Designing a nanobody against the bacterial ATP synthase epsilon chain

A lysine stands out at the end of a strand in the target, the epsilon chain of bacterial ATP synthase, where a serine, a leucine and aspartates from a nanobody gather around it. All structures and binding effects described here come from computation, and none has been measured.

Target sequence: MAETFPFRLIAPTGIAYEGPVEEVIAVGALGEFGVLANHINYITSILPCVVTLRLGDGSVTEYLVTGGLAEVKDGAMTMLADEAMPVTAVDPIAAAPEVQAADAKLSQMSFYDPGYAEAEQALRLARTRAEITHLRRALH

Starting nanobody: EVQLVESGGGLVQPGRSLTLSCAASGFLSSDSLAGWYRQAPGKQRELVAAIGGGATNYADSVKGRFTISRDNAKNSIYLQMNSLRPEDTALYYCAAFDLDLDEQYWGQGTQVTVSS

Computed backbone of the complex, before any changes:
Amino acid sequence: MAETFPFRLIAPTGIAYEGPVEEVIAVGALGEFGVLANHINYITSILPCVVTLRLGDGSVTEYLVTGGLAEVKDGAMTMLADEAMPVTAVDPIAAAPEVQAADAKLSQMSFYDPGYAEAEQALRLARTRAEITHLRRALH
Amino acid sequence: EVQLVESGGGLVQPGRSLTLSCAASGFLSSDSLAGWYRQAPGKQRELVAAIGGGATNYADSVKGRFTISRDNAKNSIYLQMNSLRPEDTALYYCAAFDLDLDEQYWGQGTQVTVSS
Repeated sequence: MAETFPFRLIAPTGIAYEGPVEEVIAVGALGEFGVLANHINYITSILPCVVTLRLGDGSVTEYLVTGGLAEVKDGAMTMLADEAMPVTAVDPIAAAPEVQAADAKLSQMSFYDPGYAEAEQALRLARTRAEITHLRRALH
Repeated sequence: EVQLVESGGGLVQPGRSLTLSCAASGFLSSDSLAGWYRQAPGKQRELVAAIGGGATNYADSVKGRFTISRDNAKNSIYLQMNSLRPEDTALYYCAAFDLDLDEQYWGQGTQVTVSS
């Protein structure tokens, strides 16, 4: 019997999720973290990752988030995402070629080239998508 | 009641700088989550920079060029935009999110145009 807290996931196009959750798991600047009810106040940037929501009925909802900022304040949590989509919308067949293409593009760039930061984040995102599909297959 | 008013937009040449300001009229918590969004013609709105309680986040396309800051004494949020590029051309919006009241506040936007 776990307590719930208010959570909002806000994409630039609108609210991707709003409602009570038992737990939010995400990856921030200092590593993976989890938020439960009555969590201390906390704020962090969000790296490309799968944000996992454990709901009050025990079900799990997962979103691919490309970056953003998350804040926990007085037991409520808001995440401002650069982009968010349900993990079920990720194409497992397209993920591996995306990693290869993104890695090839970045490896041909100098750190000082315009667009290096964008290429680096594209690679991180592609790797996140590939990990979703790989992990699910590995677990059988 | 909080109202957000953006200013500082305009037409500038590539490589130049602009500072956007977002003034809040009314009470806004000093650690409220706030950000700058932009929307270019024909594109989806995107989060450019966010700030809250001392932490910041930036879109990859602006990292190293843009800086978000907050002046709580003036109840204002700023976006310093350096090394502007034509692809930064957009309508820029300020937004604030009051977690205690579950409220969202948006400005009307200020146009930034980067062109020769």

Numbering runs sequentially along each chain, without an antibody scheme, and every swap is in the binder. The target's lysine is K73, met by CDR1 and CDR3. Binder L33 and F97 cover a largely nonpolar strand surface that includes target I10, L69 and L80. CDR2 lies by target I43, G68 and L69, while the framework reaches target P12 and T13. The starting nanobody is the current lead until another design outranks it.

What follows from swapping T to Q at position 56, where the CDR2 threonine only grazes target S45 and L69? Predicted affinity falls. The design has no reliable pose, and the threonine's sparse contacts do not explain the loss.

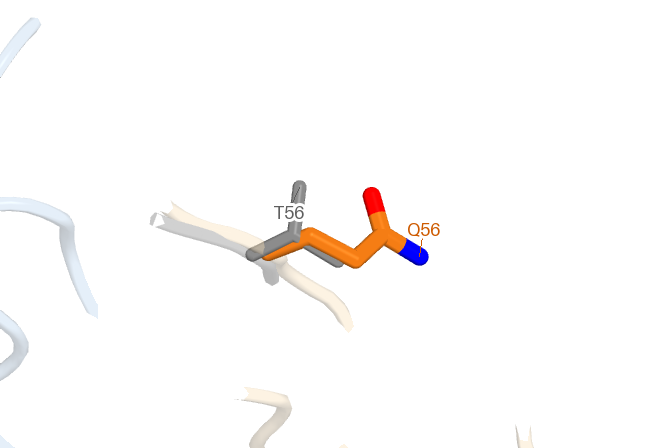
T to Q at position 56 is laid onto the earlier pose, with the old side chain gray, the new one orange, and no target residue (blue in other close-ups) near enough to draw. The close-ups each come from a single predicted structure, whose polar contacts are dashed; a bond that most other predictions lack is treated as absent in the text.

Binder D31 in CDR1 and D100 in CDR3 both form salt bridges with target K73, though D100 also sits near the like charge of target D74. How does a design fare with D to W at position 31 and D to Q at position 100? It ranks worse, and its placement is uncertain. Removing the lysine's acidic partners is a plausible cause, but neither swap can be blamed individually.

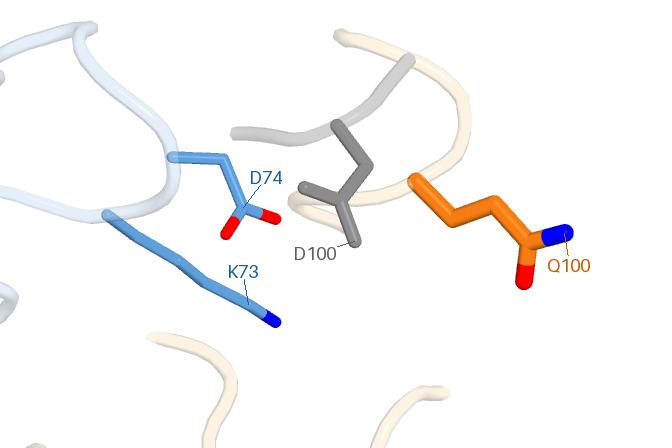
D to Q at position 100 is overlaid on the earlier pose beside target K73 and D74.

In CDR3, Q104 lightly brushes target R8, I10 and I15. What does Q to F at position 104 do? Predicted affinity decreases, with no dependable pose to inspect. An aromatic ring can suit isoleucines in principle, but it may not fit the space available here.

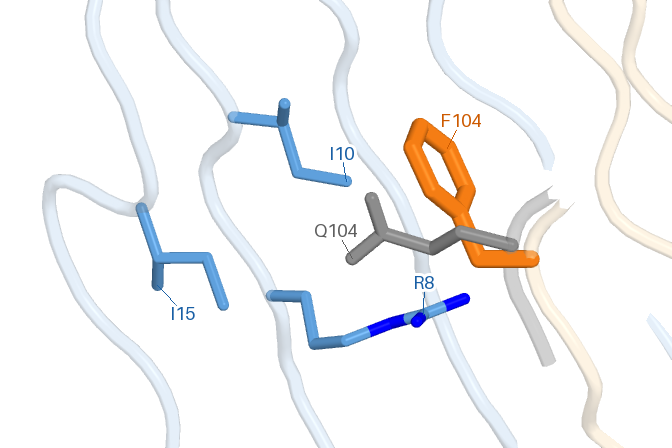
Q to F at position 104 is set on the earlier pose with target R8, I10 and I15.

What about G to M at position 52 together with L to Y at position 99? The CDR2 glycine scarcely reaches target I43 and L69, and the CDR3 leucine rests against target K73. This design ranks worse than the current lead. Its contacts cannot be assigned with confidence, though both swaps add bulk and either could crowd the interface.

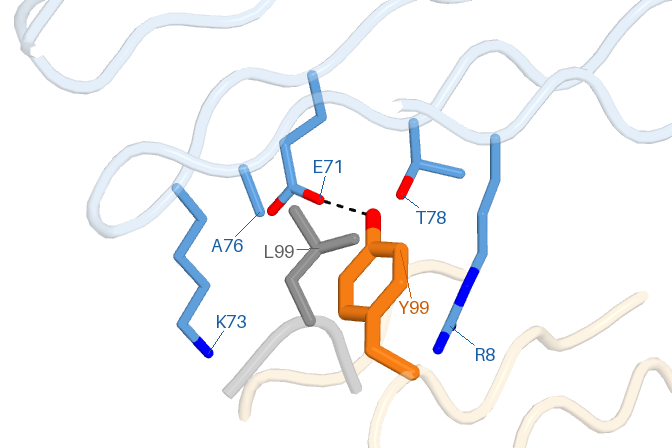
L to Y at position 99 appears among target R8, E71, K73, A76 and T78.

How does Q to R at position 104 compare, replacing the glutamine that skims target R8, I10 and I15? Predicted affinity falls, and no trustworthy pose emerges. Repulsion from target R8 might contribute, but it cannot be the whole story at this position, since neutral phenylalanine also loses.

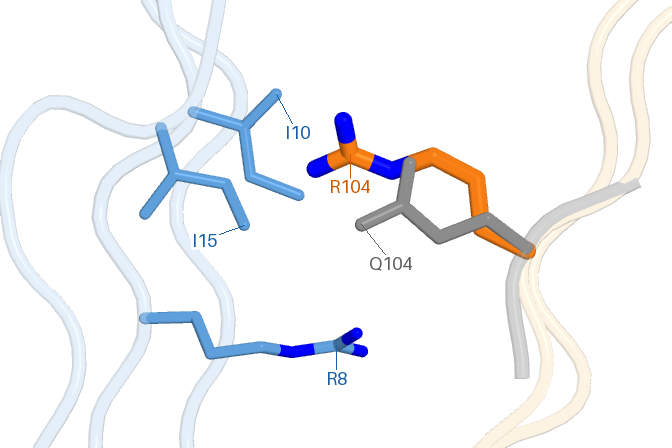
Q to R at position 104 is placed on the earlier pose near target R8, I10 and I15.

And what of Q to M at position 104, which exchanges the same lightly engaged glutamine for a flexible nonpolar side chain? The design ranks worse and cannot be placed reliably. With aromatic, charged and flexible replacements all losing, glutamine may be supporting the shape of CDR3, although its target contacts do not establish this.

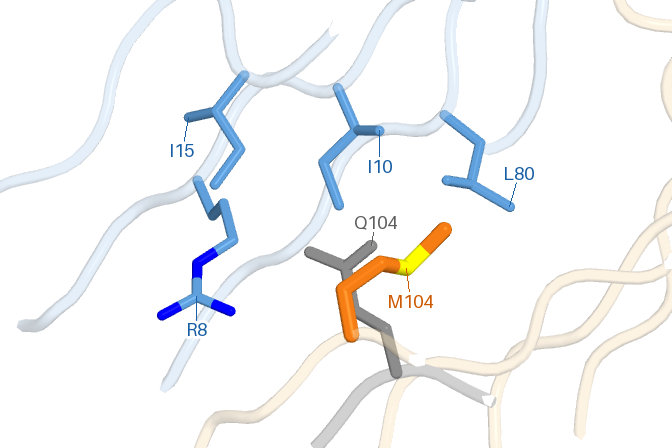
Q to M at position 104 is shown with target R8, I10, I15 and L80.

Binder L99 leans on target K73. What happens with L to S at position 99? Predicted affinity rises, and this design becomes the current lead. The serine makes only faint contact with target R8 and K73, so new contacts do not explain the gain. A small polar residue may simply sit more easily in the loop in this background.

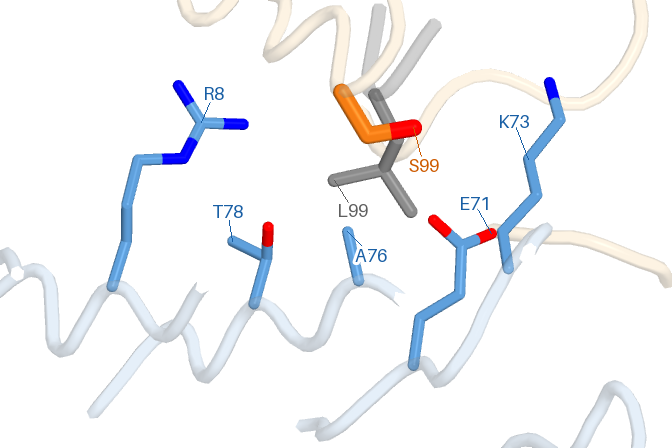
L to S at position 99 is seen beside target R8, E71, K73, A76 and T78.

With S99 carried forward, what comes of D to G at position 102? This CDR3 aspartate forms a salt bridge with target R8 while lying close to the negative charge of target E18. Predicted affinity decreases. The glycine makes a backbone hydrogen bond to target R8, which suggests that the lost salt bridge is worth more than that bond and any relief from repulsion.

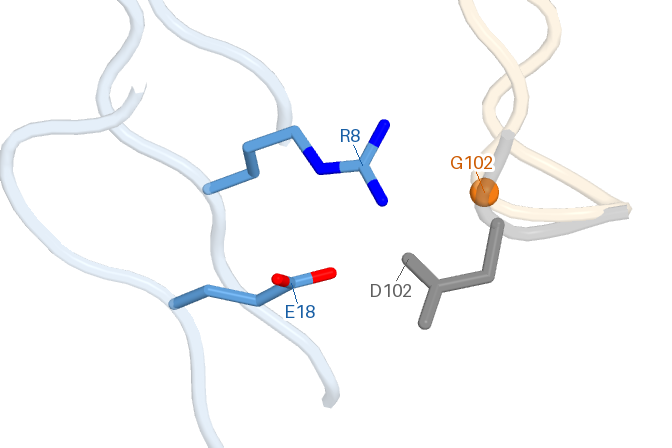
D to G at position 102 is drawn with target R8 and E18.

In CDR2, N57 lies against target G68 and L69. Where does N to P at position 57 leave the design? It ranks far worse, without a credible pose. Proline restricts the backbone and lacks asparagine's hydrogen-bonding groups, so it may distort this stretch of the binder.

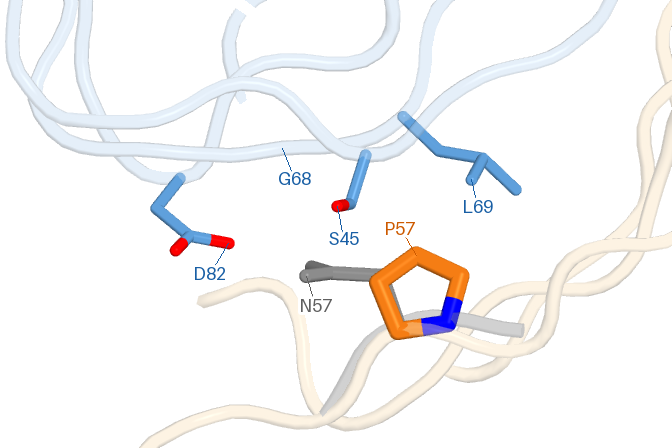
N to P at position 57 is superimposed on the earlier pose with target S45, G68, L69 and D82.

What results from I to F at position 51 combined with D to R at position 102? The CDR2 isoleucine hardly meets target L69, and the aspartate pairs with target R8 near target E18. Predicted affinity falls sharply. Binder F51 still only grazes target L69, while binder R102 gains a salt bridge to target E18 but presses against positively charged target R8. As with glycine, losing the charge pairing with that arginine probably hurts, though the swap at position 51 may share the blame.

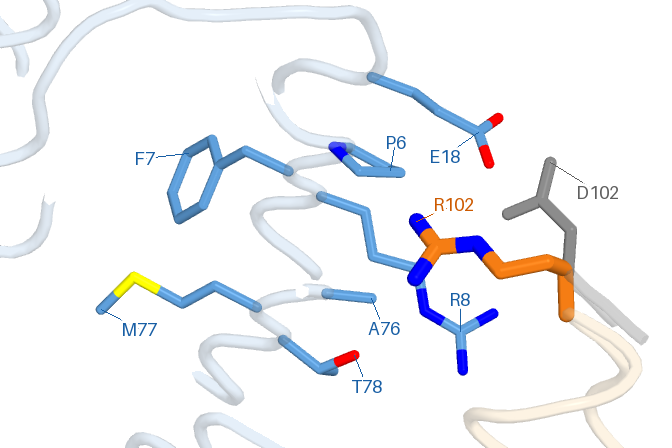
D to R at position 102 is pictured with nearby target residues including R8, E18 and T78.

Binder L33 in CDR1 nestles against target L69, E71, T78 and L80, and D100 in the current lead lies near target D74. What is the effect of L to W at position 33 with D to R at position 100? There is a large decrease in predicted affinity, and the pose is unresolved. Tryptophan may overfill the leucine's space, or arginine may be unwelcome near target K73, but this design cannot separate the two.

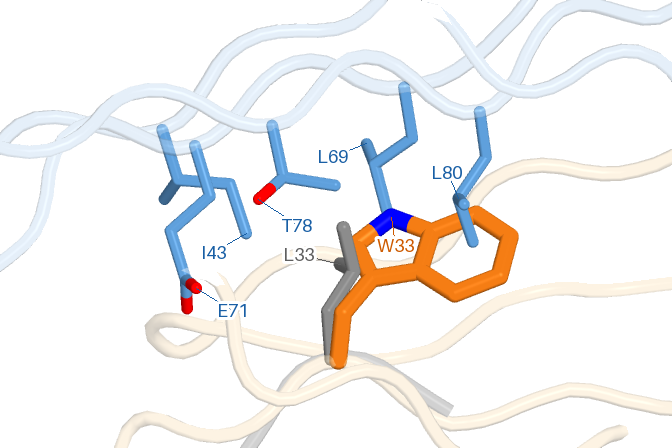
L to W at position 33 is laid over the earlier pose among target I43, L69, E71, T78 and L80.

How does the interface respond to F to L at position 97, where the CDR3 ring covers target I10 and L80? The design ranks far worse than the current lead. No reliable pose is available, but since leucine is also hydrophobic, the ring's size and flat shape probably matter.

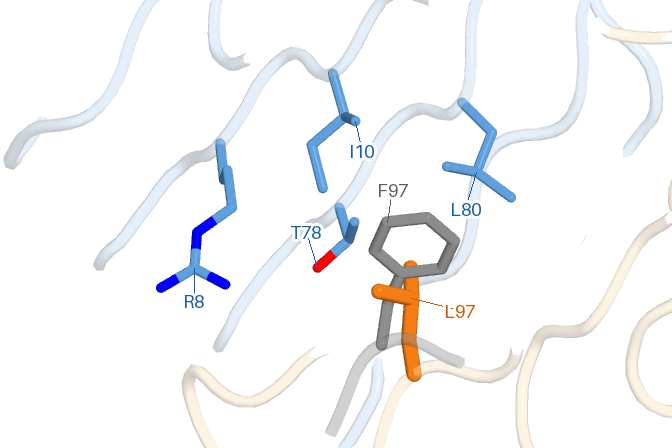
F to L at position 97 is displayed with target R8, I10, T78 and L80.

Binder G52 now makes only glancing contact with target I43, L69 and E71. What does G to A at position 52 bring? Predicted affinity increases, and A52 joins S99 in the current lead. The new methyl group settles against target I43. Elsewhere, binder Q44 gains packing against target T13, while binder R45 and A55 lose theirs against target P12 and I43, respectively. The alanine plausibly fills a small nonpolar gap or steadies CDR2.

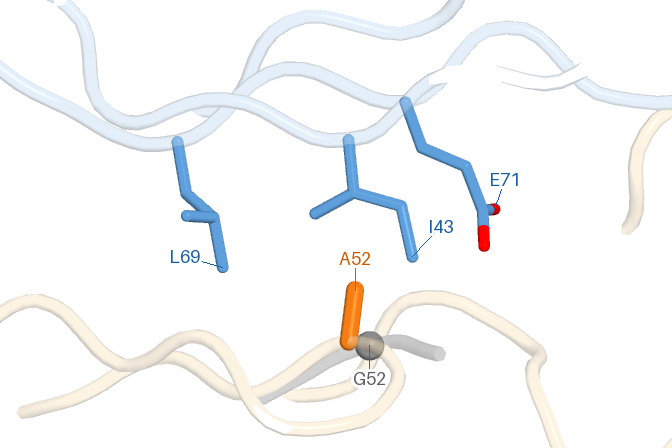
G to A at position 52 is shown next to target I43, L69 and E71.

In CDR1, S29 makes a hydrogen bond to target K73. What changes with S to Y at position 29? Predicted affinity stays about level, and the current lead keeps its serine. The tyrosine finds no lasting target contact, and binder D31 loses its salt bridge to target K73, while binder R45 regains packing against target P12. These CDR1 links to the lysine appear dispensable here, or their loss is offset.

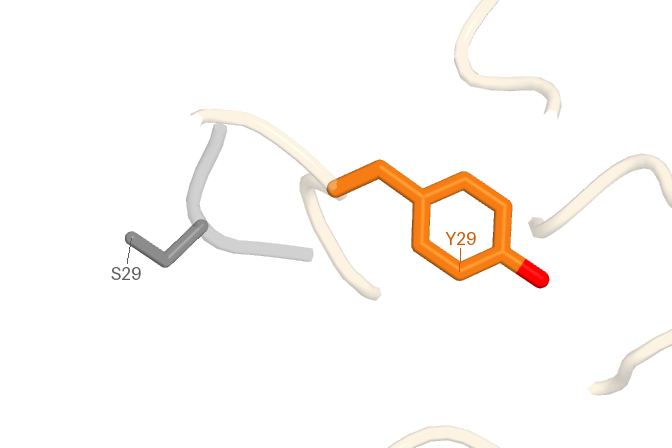
S to Y at position 29 is shown with the old binder laid onto the new pose and no target residue close enough to draw.

How do A to I at position 55 and N to Y at position 57 fare together in CDR2? The alanine just brushes target I43 and L69, while the asparagine rests on target G68 and hydrogen-bonds to target D82. The design ranks better and becomes the current lead, carrying both swaps. Binder I55 fits against target I43 and L69, and binder Y57 spreads across target G67, G68, L69 and D82, keeping the hydrogen bond. In the framework, L47 reaches target D82, and R45 trades a hydrogen bond to the backbone of target P12 for packing there.

Broader coverage probably explains the gain, since isoleucine suits nonpolar neighbours and glycines leave backbone open for a flat ring to lie on. Neither swap is tested alone, so the credit belongs to the pair.

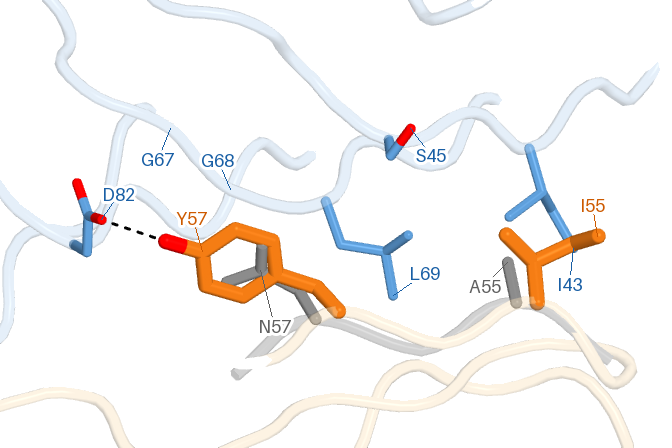
A to I at position 55 and N to Y at position 57 appear with target I43, S45, G67, G68, L69 and D82.

What does S to W at position 32 do, given that this CDR1 serine lies at the fringe of target E71 and K73? The design ranks about the same, and the swap is not kept. Tryptophan merely skims target K73, so its bulk seems to add little interface. Binder R45 recovers its hydrogen bond to the backbone of target P12, and binder D60 no longer sits close to the like charge of target E118, with no evident net benefit.

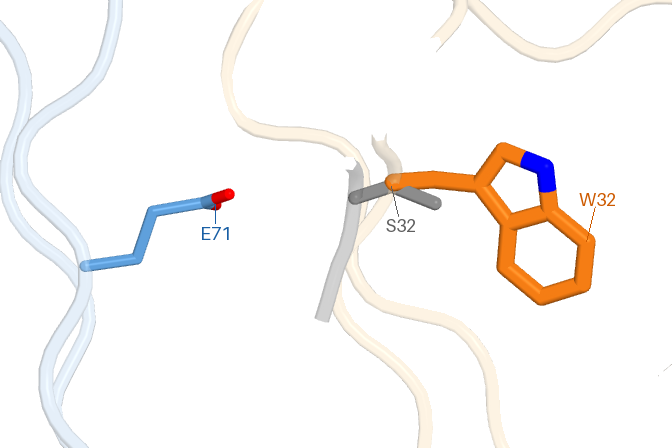
S to W at position 32 is drawn beside target E71.

Binder A52 rests against target I43, and binder S99 lightly touches target R8, K73, A76 and T78. What happens when A to G at position 52 and S to L at position 99 restore the starting residues? Predicted affinity is essentially unchanged, and the current lead stands. The glycine only grazes target I43 and L69, but the leucine now lies against target E71, K73, A76, M77 and T78, and binder R45 hydrogen-bonds to the backbone of target P12. The swaps may offset each other, or the earlier gains may matter less once I55 and Y57 are in the binder.

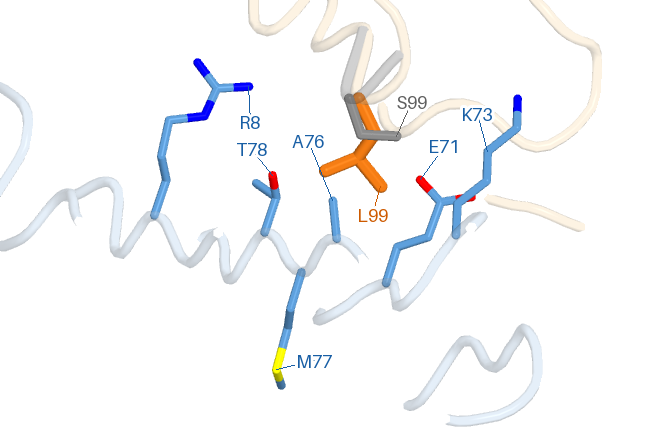
S to L at position 99 is seen among target R8, E71, K73, A76, M77 and T78.

The best design overall carries G to A at position 52, A to I at position 55, N to Y at position 57 and L to S at position 99. It ranks far better than the starting nanobody, and its interface is predicted with confidence.

Final nanobody: EVQLVESGGGLVQPGRSLTLSCAASGFLSSDSLAGWYRQAPGKQRELVAAIAGGITYYADSVKGRFTISRDNAKNSIYLQMNSLRPEDTALYYCAAFDSDLDEQYWGQGTQVTVSS

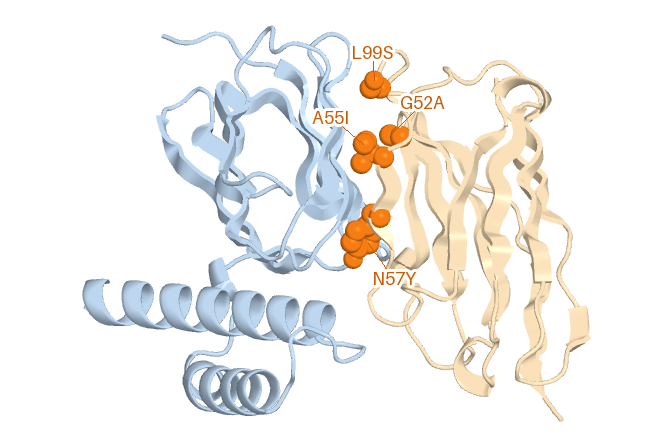
The whole final complex shows the target in pale blue and the binder in pale orange, with side chains that differ from the start as orange spheres.

The predictions favor a binder that covers this target's nonpolar strand surface with closely fitting side chains. That means phenylalanine at position 97 over target I10 and L80 and, on less direct evidence, leucine at position 33 over target L69 and L80. In CDR2, they favor isoleucine at position 55 together with tyrosine at position 57, spanning target I43, G67 to L69 and D82. Alanine at position 52 and serine at position 99 each help when introduced, but can be reverted together in the best design at little predicted cost.

Among polar residues, the predictions favor aspartate at position 102 facing target R8, glutamine at position 104, and probably some acidic partner for target K73. They argue against proline at position 57, leucine at position 97, and removing or reversing the charge at position 102. Bulky residues at positions 33 and 52 are suspect, though tested only alongside other swaps, and the aromatic residues tried at positions 29 and 32 bring no predicted gain.